Minibinder design against a CinA family protein

The target was a CinA family protein from Gemmatimonadota, possibly a single domain of it.

Target sequence: MWASSRASWRAAIRKRGSPLSRAAATLIDSLRERGHTLVLAESCTGGLIGAALTAVPGASEVLWGGLISYDDAAKRALLKVSEASLRRHGAVSRAVAEEMAAGARRVAESTWAIAVTGIAGPSGGSADKPVGTVWIAHDGPSRDARRHLFGGSRDEIREAAALEAMRWLDSRL

Starting binder sequence: MELRIRLDDDDDPVIIILRPRPNGIATIIVYVNGKLFAEVFLPRDKALDVAESLAEAVRRELQ

Computed backbone of the complex, before any changes:
């Protein structure tokens, strides 16, 4: 029985030609053309951005890799997100997204970093940060952060966040 | 073949697993008190140095 090859086979046939795979290919090509490198700091997307990018042939020329945090203490330990920002603003905030991107960029010494932190649900939302609230940041030659409210299921929110993160950085190159 | 690193002698360890993957990639998986804490994926040739740095950073943060 090929349990690991079945999981790998699904990943391999997953959505070739999908918006996610196309955005990943476009971003890899844009970075390669410029001689730029990229690192990822993922939280709510759980590695989905990394999966999309690493599926592109030649991604290793530009992608350092990524750091995925499952706990706020991991954001502190791995990405040097400040305890003060986490306490004052929460993990899903402009400050934390910006610090995640900057922290990842320092670890990788890359040209760019993308950071994504948000509430994919189905639980964990509040009145001022409902389910679907996602902050996306990038750091590098320029830096910015943006708040989004994505709809749908947990998987749909994660996919929308991954797609937007890649498209937005590509638009800023 | 995976490499397993335990960072302390008590029953609530920080465990770091370095797992090689296809296409020259490695994954560093960090567990704290038995719970998934973080993952890092990166080029295999950088993985040991990064794993050592992460182990120290995690130990310092959790003290």
């Amino acid at each position: 029985m090929w349990a690991s090859s079945r999981a790998s086979w699904r990943a391999a046939i997953r959505k070739r030609g999908s918006p996610l795979s196309r955005a990943a290919a476009t971003l890899i090509d844009s970075l390669r053309e410029r001689g730029h490198t990229l690192v990822l700091a993922e939280s709510c997307t759980g590695g989905l951005i990394g999966a999309a990018l690493t599926a592109v042939p030649g991604a290793s020329e530009v992608l350092w890799g990524g750091l995925i945090s499952y706990d706020d203490a991991a954001k502190r330990a791995l990405l040097k997100v400040s305890e003060a920002s986490l306490r004052r603003h929460g993990a899903v905030s402009r400050a934390v997204a910006e610090e995640m991107a900057a922290g990842a960029r320092r670890v990788a010494e890359s040209t760019w970093a993308i950071a994504v932190t948000g509430i994919a649900g189905p639980s964990g939302g509040s009145a001022d940060k409902p389910v679907g609230t996602v902050w996306i940041a990038h750091d590098g030659p320029s830096r910015d952060a943006r708040r989004h409210l994505f709809g749908g299921s947990r998987d749909e929110i994660r996919e929308a966040a991954a797609l937007e993160a890649m498209r937005w950085l590509d638009s800023r190159l | 073949m995976e490499l397993r690193i335990r960072l302390d002698d008590d029953d609530d360890p920080v465990i770091i697993i370095l797992r090689p993957r296809p296409n020259g990639i490695a994954t560093i998986i960090v567990y704290v008190n038995g719970k998934l804490f973080a993952e890092v994926f990166l080029p295999r040739d950088k993985a040991l140095d990064v794993a050592e740095s992460l182990a120290e950073a995690v130990r310092r943060e959790l003290q």

All structures and changes in binding described here were computed, and none was checked by experiment.

The first round made the substitution I25→R in the binder's third strand, where the isoleucine had no lasting contact with the target. Predicted recognition of the target improved over the starting design, and the variant became the baseline, the design on which further substitutions were made. R25 hydrogen-bonded to the backbone of target L63 and W64, probably because arginine has the reach and the donor groups that isoleucine lacks. Elsewhere, binder A57 met target A77, and binder R60 came near the similarly charged target K80.

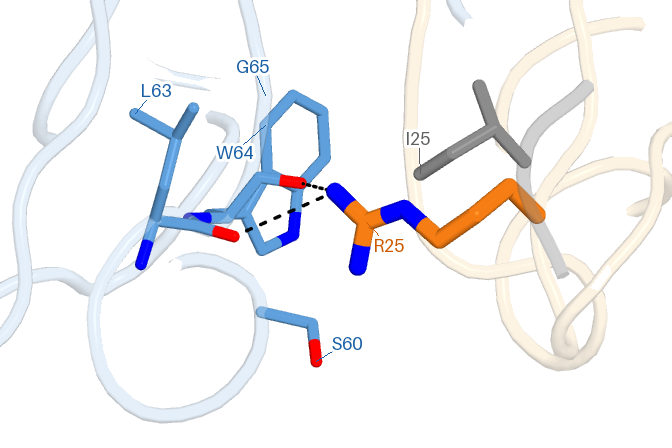
I25→R beside target S60, L63, W64 and G65, with the old side chain gray, the new one orange and target residues blue. Here and below, any dashes link polar atoms that lie close in one sampled model; the discussion ignores those that don't recur across predictions.

Next came E61→R in the binder's helix. The glutamate had rested against target R76 and A77 and formed a salt bridge with R76. Predicted affinity was far lower than the baseline's. R61 still touched both residues, but the bridge was gone and its positive charge lay near target K80, while the contacts of binder A38 and A57 disappeared. Repulsion from this basic patch was a likely contributor.

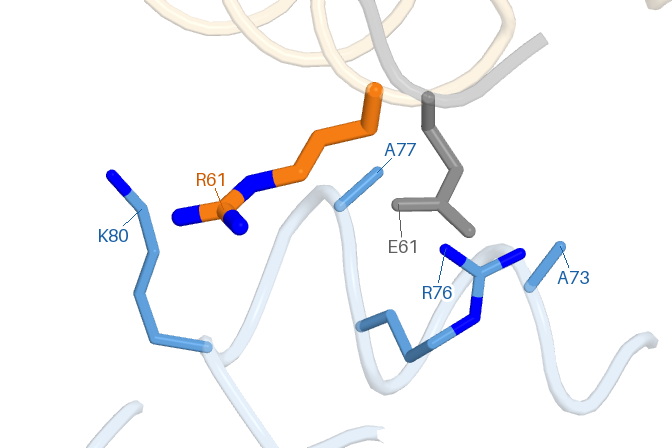
E61→R with target A73, R76, A77 and K80.

E61→N replaced the same salt-bridging glutamate with a shorter, neutral amide. Applied to the baseline, it was predicted to disfavor binding strongly. No reliable bound arrangement emerged, so the loss of charge and reach was only a possible explanation.

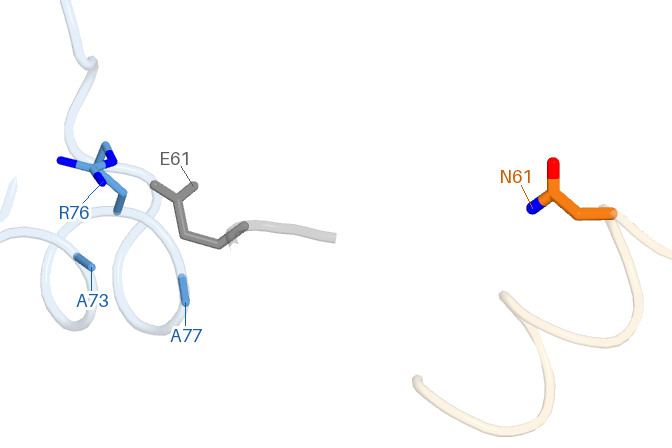
E61→N overlaid on the earlier pose, with target A73, R76 and A77.

The fourth round combined F41→N/L54→V. F41, in the binder's fourth strand, had lain against target G50, T54, G65 and G66 and shared a backbone hydrogen bond with G66, while the helix residue L54 had touched target L78. Modelled binding was judged much worse, and the binder could not be placed with confidence. Glycines leave a flat surface that an aromatic ring may cover better than asparagine, but the two substitutions were not tested separately.

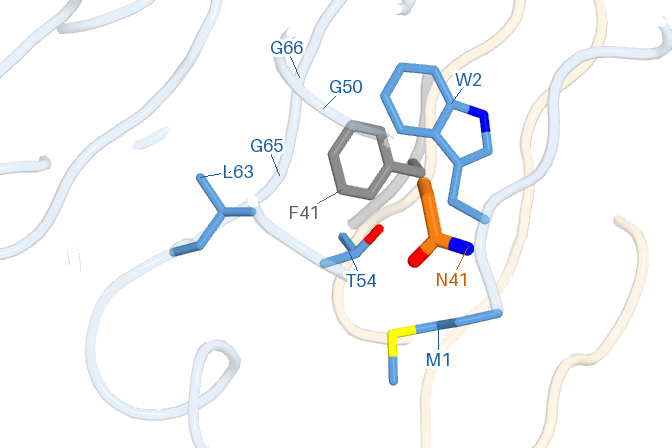
F41→N overlaid on the earlier pose, with target G50, T54, G65 and G66 among the residues drawn.

In L42→W/R60→E, the binder's strand residue L42 had leaned on target W64, and its helix residue R60 had sat near target K80. Binding dropped sharply in the model. W42 lay against target T54, A59, S60 and L63 instead of W64, and E60 found no steady partner. Although binder R25 and L36 gained contacts, A38, E39 and A57 lost some, suggesting that the bulky ring may have shifted the binder.

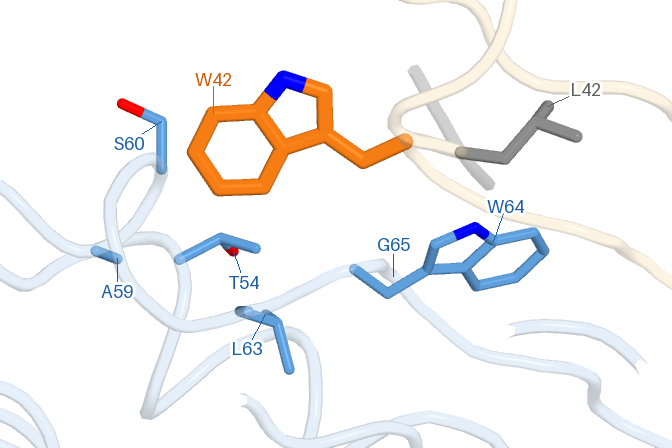
L42→W with target T54, A59, S60, L63 and W64.

L54→E/E61→T altered the binder's helix where it met target L78 and bridged to target R76. Predicted recognition was about equal to the baseline's, and the baseline was retained. E54 still touched L78, and T61 touched R76 and A77 without a salt bridge. The bridge was therefore dispensable in this combination, although the contacts did not explain why this pair fared so differently from E61→N.

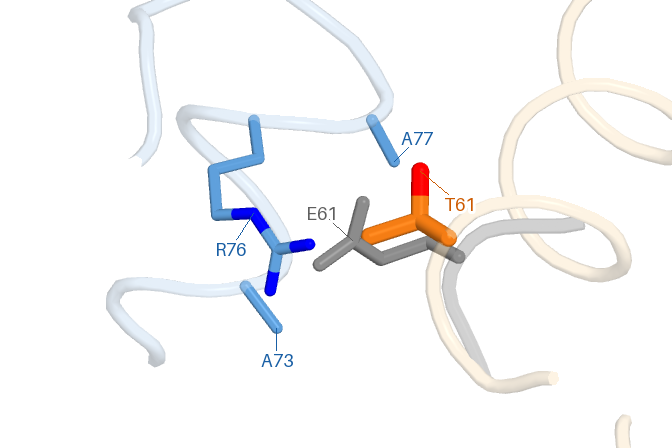
E61→T with target A73, R76 and A77.

The seventh round introduced F37→L/E61→K. Besides reversing the charge facing target R76, it changed a fourth-strand phenylalanine that had contacted target D71, A73 and A74 and made a backbone hydrogen bond with Y70. Computed affinity was much lower, with no dependable model of the complex. Lysine may have been repelled as arginine apparently was, which left the cost of losing the ring uncertain.

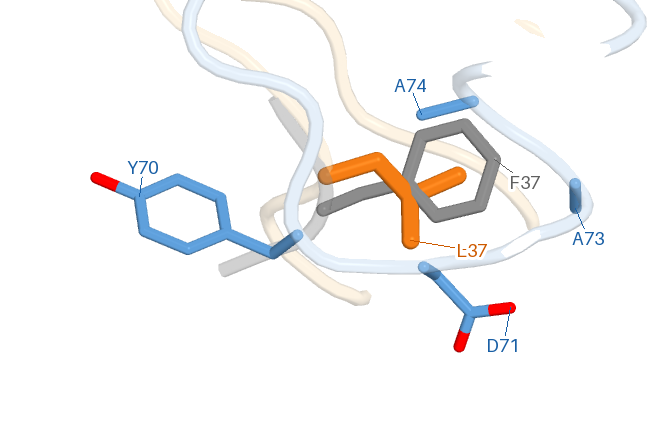
F37→L with target Y70, D71, A73 and A74.

F37→M/E61→N again replaced the ring beside target A73 and A74 and the acid paired with target R76. The combination was predicted to disfavor binding heavily, and the binder's placement remained unresolved. Because E61→N alone had done the same, this round said little about methionine.

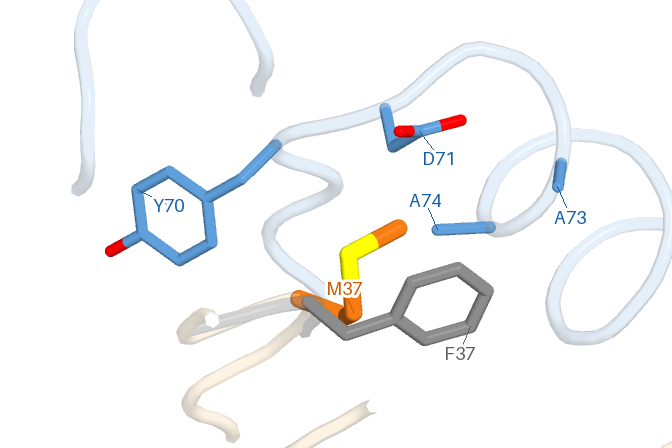
F37→M overlaid on the earlier pose, with target Y70, D71, A73 and A74.

R25→M/F41→M changed the binder arginine bonded to the backbone of target L63 and W64, along with the ring covering target G50, T54, G65 and G66. Its predicted binding was judged far worse than the baseline's. M25, unable to donate side-chain hydrogen bonds, only grazed W64. M41 kept the backbone bond to G66 and touched W2, T54 and G65, but no longer G50. Either loss could have mattered.

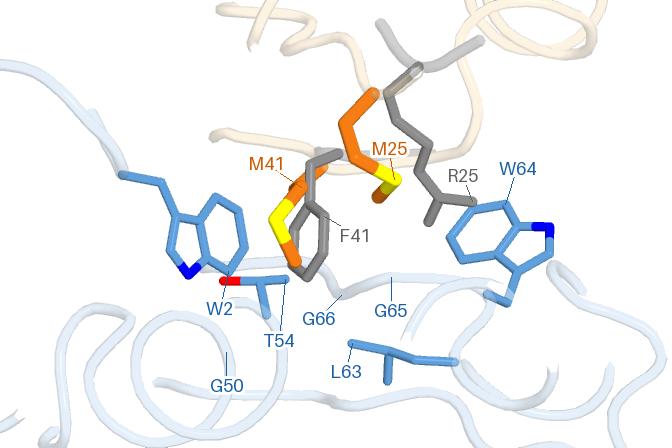
R25→M/F41→M with target W2, G50, T54, L63, W64, G65 and G66.

The tenth round tried E61→D, shortening the binder acid that contacted target R76 and A77 by one carbon. Modelled binding dropped. D61 preserved the salt bridge but no longer touched A77. Charge alone was apparently insufficient, and nonpolar contact with A77 probably contributed too.

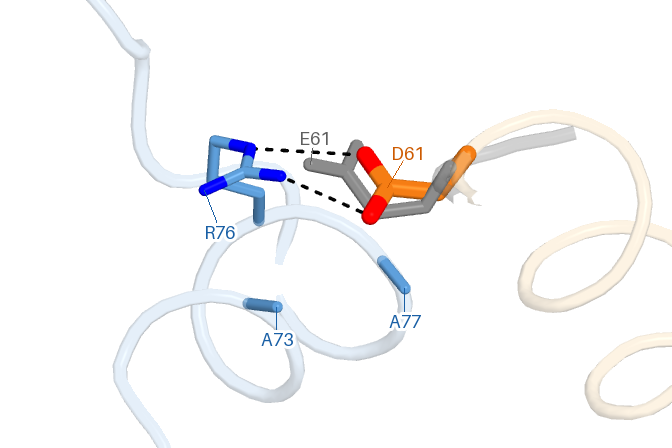
E61→D with target A73, R76 and A77.

F37→Y added a hydroxyl to the binder ring lying against target D71, A73 and A74. Recognition was predicted to be poorer than in the baseline. Y37 kept the old contacts and added hydrogen bonds to the backbone of A73 and A74, so the contacts did not account for the decline. Stripping water from a hydroxyl may have cost more than those bonds repaid.

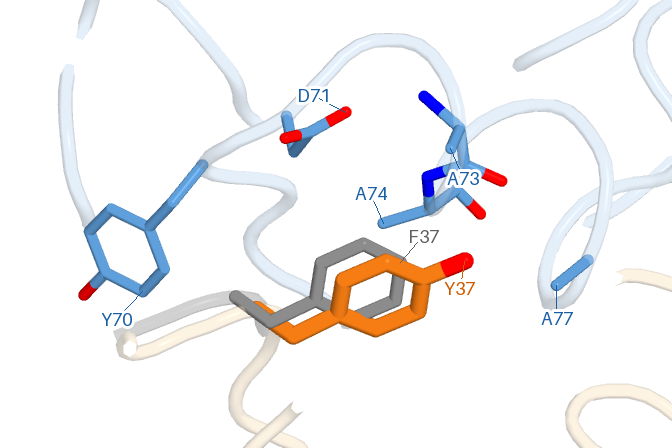
F37→Y with target Y70, D71, A73, A74 and A77.

A38→G/L54→F changed a strand residue and a helix residue of the binder that had both touched target L78. Predicted affinity was far lower, and no trustworthy pose was found. Glycine may have loosened the strand, or phenylalanine may have crowded the space around L78.

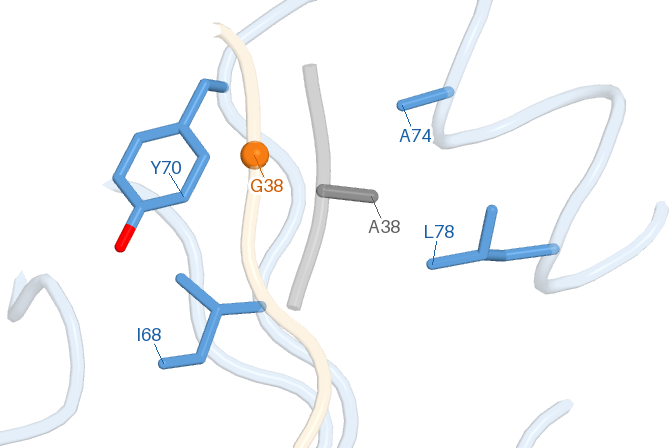
A38→G overlaid on the earlier pose, with target I68, Y70, A74 and L78.

E39→L/E61→W replaced the binder's partner for target R76 and also its strand residue E39, which had touched target I68 and Y70, hydrogen-bonding to the backbone of I68 and to Y70. The pair disfavored binding in the prediction. L39 held on to I68 but lost Y70, while W61 touched A73 and A77 but not R76. Binder A38 and A57 also lost their contacts, so the helix may have been displaced, though neither substitution was isolated.

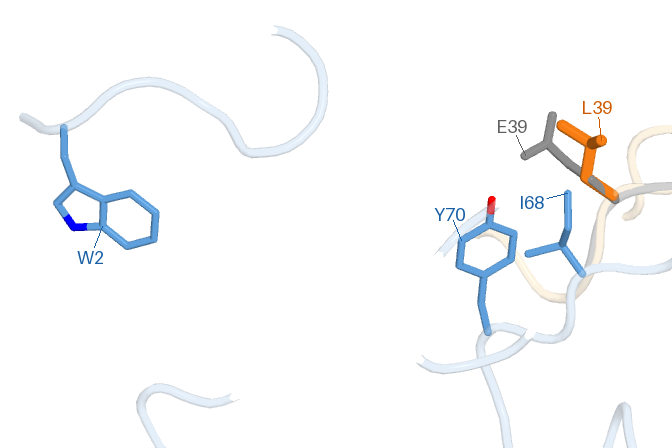
E39→L with target W2, I68 and Y70.

The fourteenth round made T27→D/L54→V. T27, in the binder's third strand, had only brushed target W2, and L54 had contacted target L78. Computed binding was judged better, and this variant became the baseline. D27 formed a salt bridge with target R6, and V54 still touched L78, although binder A38 no longer did. The new charge pair was a plausible cause, but the gain belonged to the combination. Valine's acceptability here also pointed toward F41→N as the trouble in the fourth round.

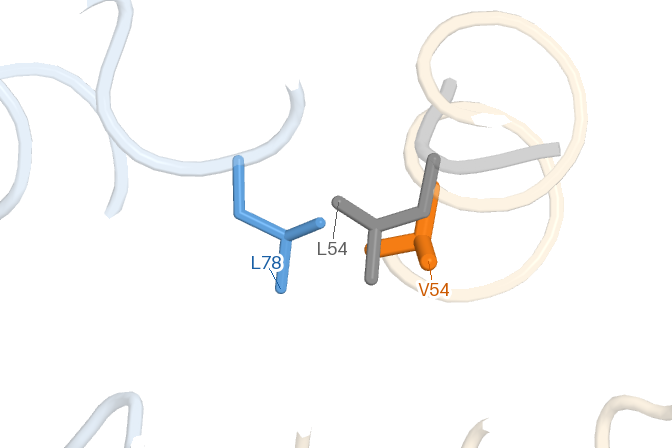
L54→V with target L78.

E39→V/P43→H was then tried in the binder's fourth strand. In the new baseline E39 also hydrogen-bonded to target S5, and P43 rested on target W64. Binding held roughly steady in the model, and the pair was not carried forward. V39 lost the bonds to S5 and Y70 but kept the backbone bond to I68 and touched W2. H43 hydrogen-bonded to the backbone of target S60 and L63, so gains and losses may have canceled.

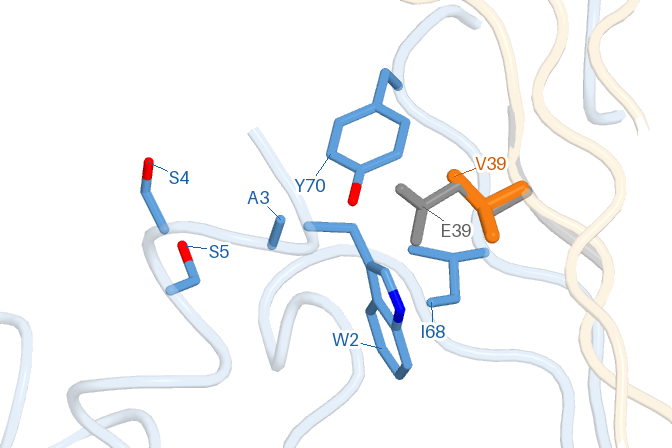
E39→V with target W2, S5, I68 and Y70 among the residues drawn.

K46→R changed a binder helix residue that had made only marginal contact with target W64. Predicted recognition was about the same, and the baseline stayed. R46 hydrogen-bonded to the backbone of target V107, and binder A38 regained L78. A bond at the rim, in competition with water, may have added little.

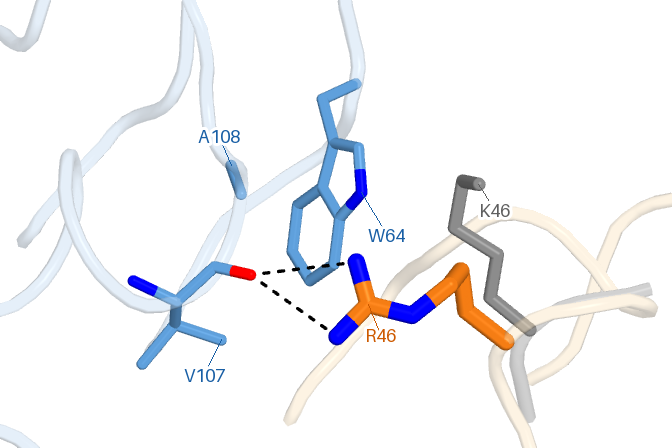
K46→R with target W64, V107 and A108.

The best design overall carried I25→R/T27→D/L54→V. It was predicted to bind far better than the starting design, through a confidently modelled interface.

Final binder sequence: MELRIRLDDDDDPVIIILRPRPNGRADIIVYVNGKLFAEVFLPRDKALDVAESVAEAVRRELQ

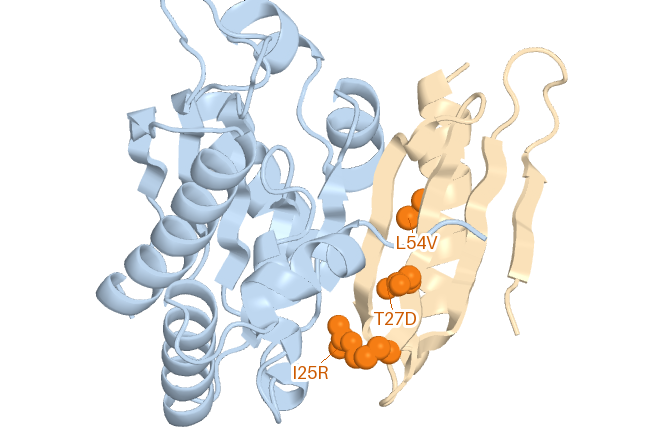
The final complex, with the target pale blue, the binder pale orange and the side chains that differ from the start as orange spheres.

Overall, the predictions favored a binder strand paired with the target's backbone, joining binder F37, E39 and F41 to target Y70, I68 and G66. They favored phenylalanine at 37, where even tyrosine did worse, and probably at 41, though that position was only changed in pairs. Binder V40, L42 and P43 supplied nonpolar cover for target W64. On the neighboring strand, the preferred design had a long hydrogen-bond donor at 25 for the backbone of target L63 and W64, and an acid at 27 facing target R6. In the binder's helix, valine at 54 sufficed against target L78, and glutamate at 61 suited target R76 and A77, although threonine was tolerated alongside E54.

The predictions argued against positive charge, asparagine or aspartate at binder position 61. Less certainly, since these came in pairs, they argued against glycine at 38 and bulkier rings at 42, 54 or 61. Extra hydrogen bonds did not by themselves guarantee better predicted binding.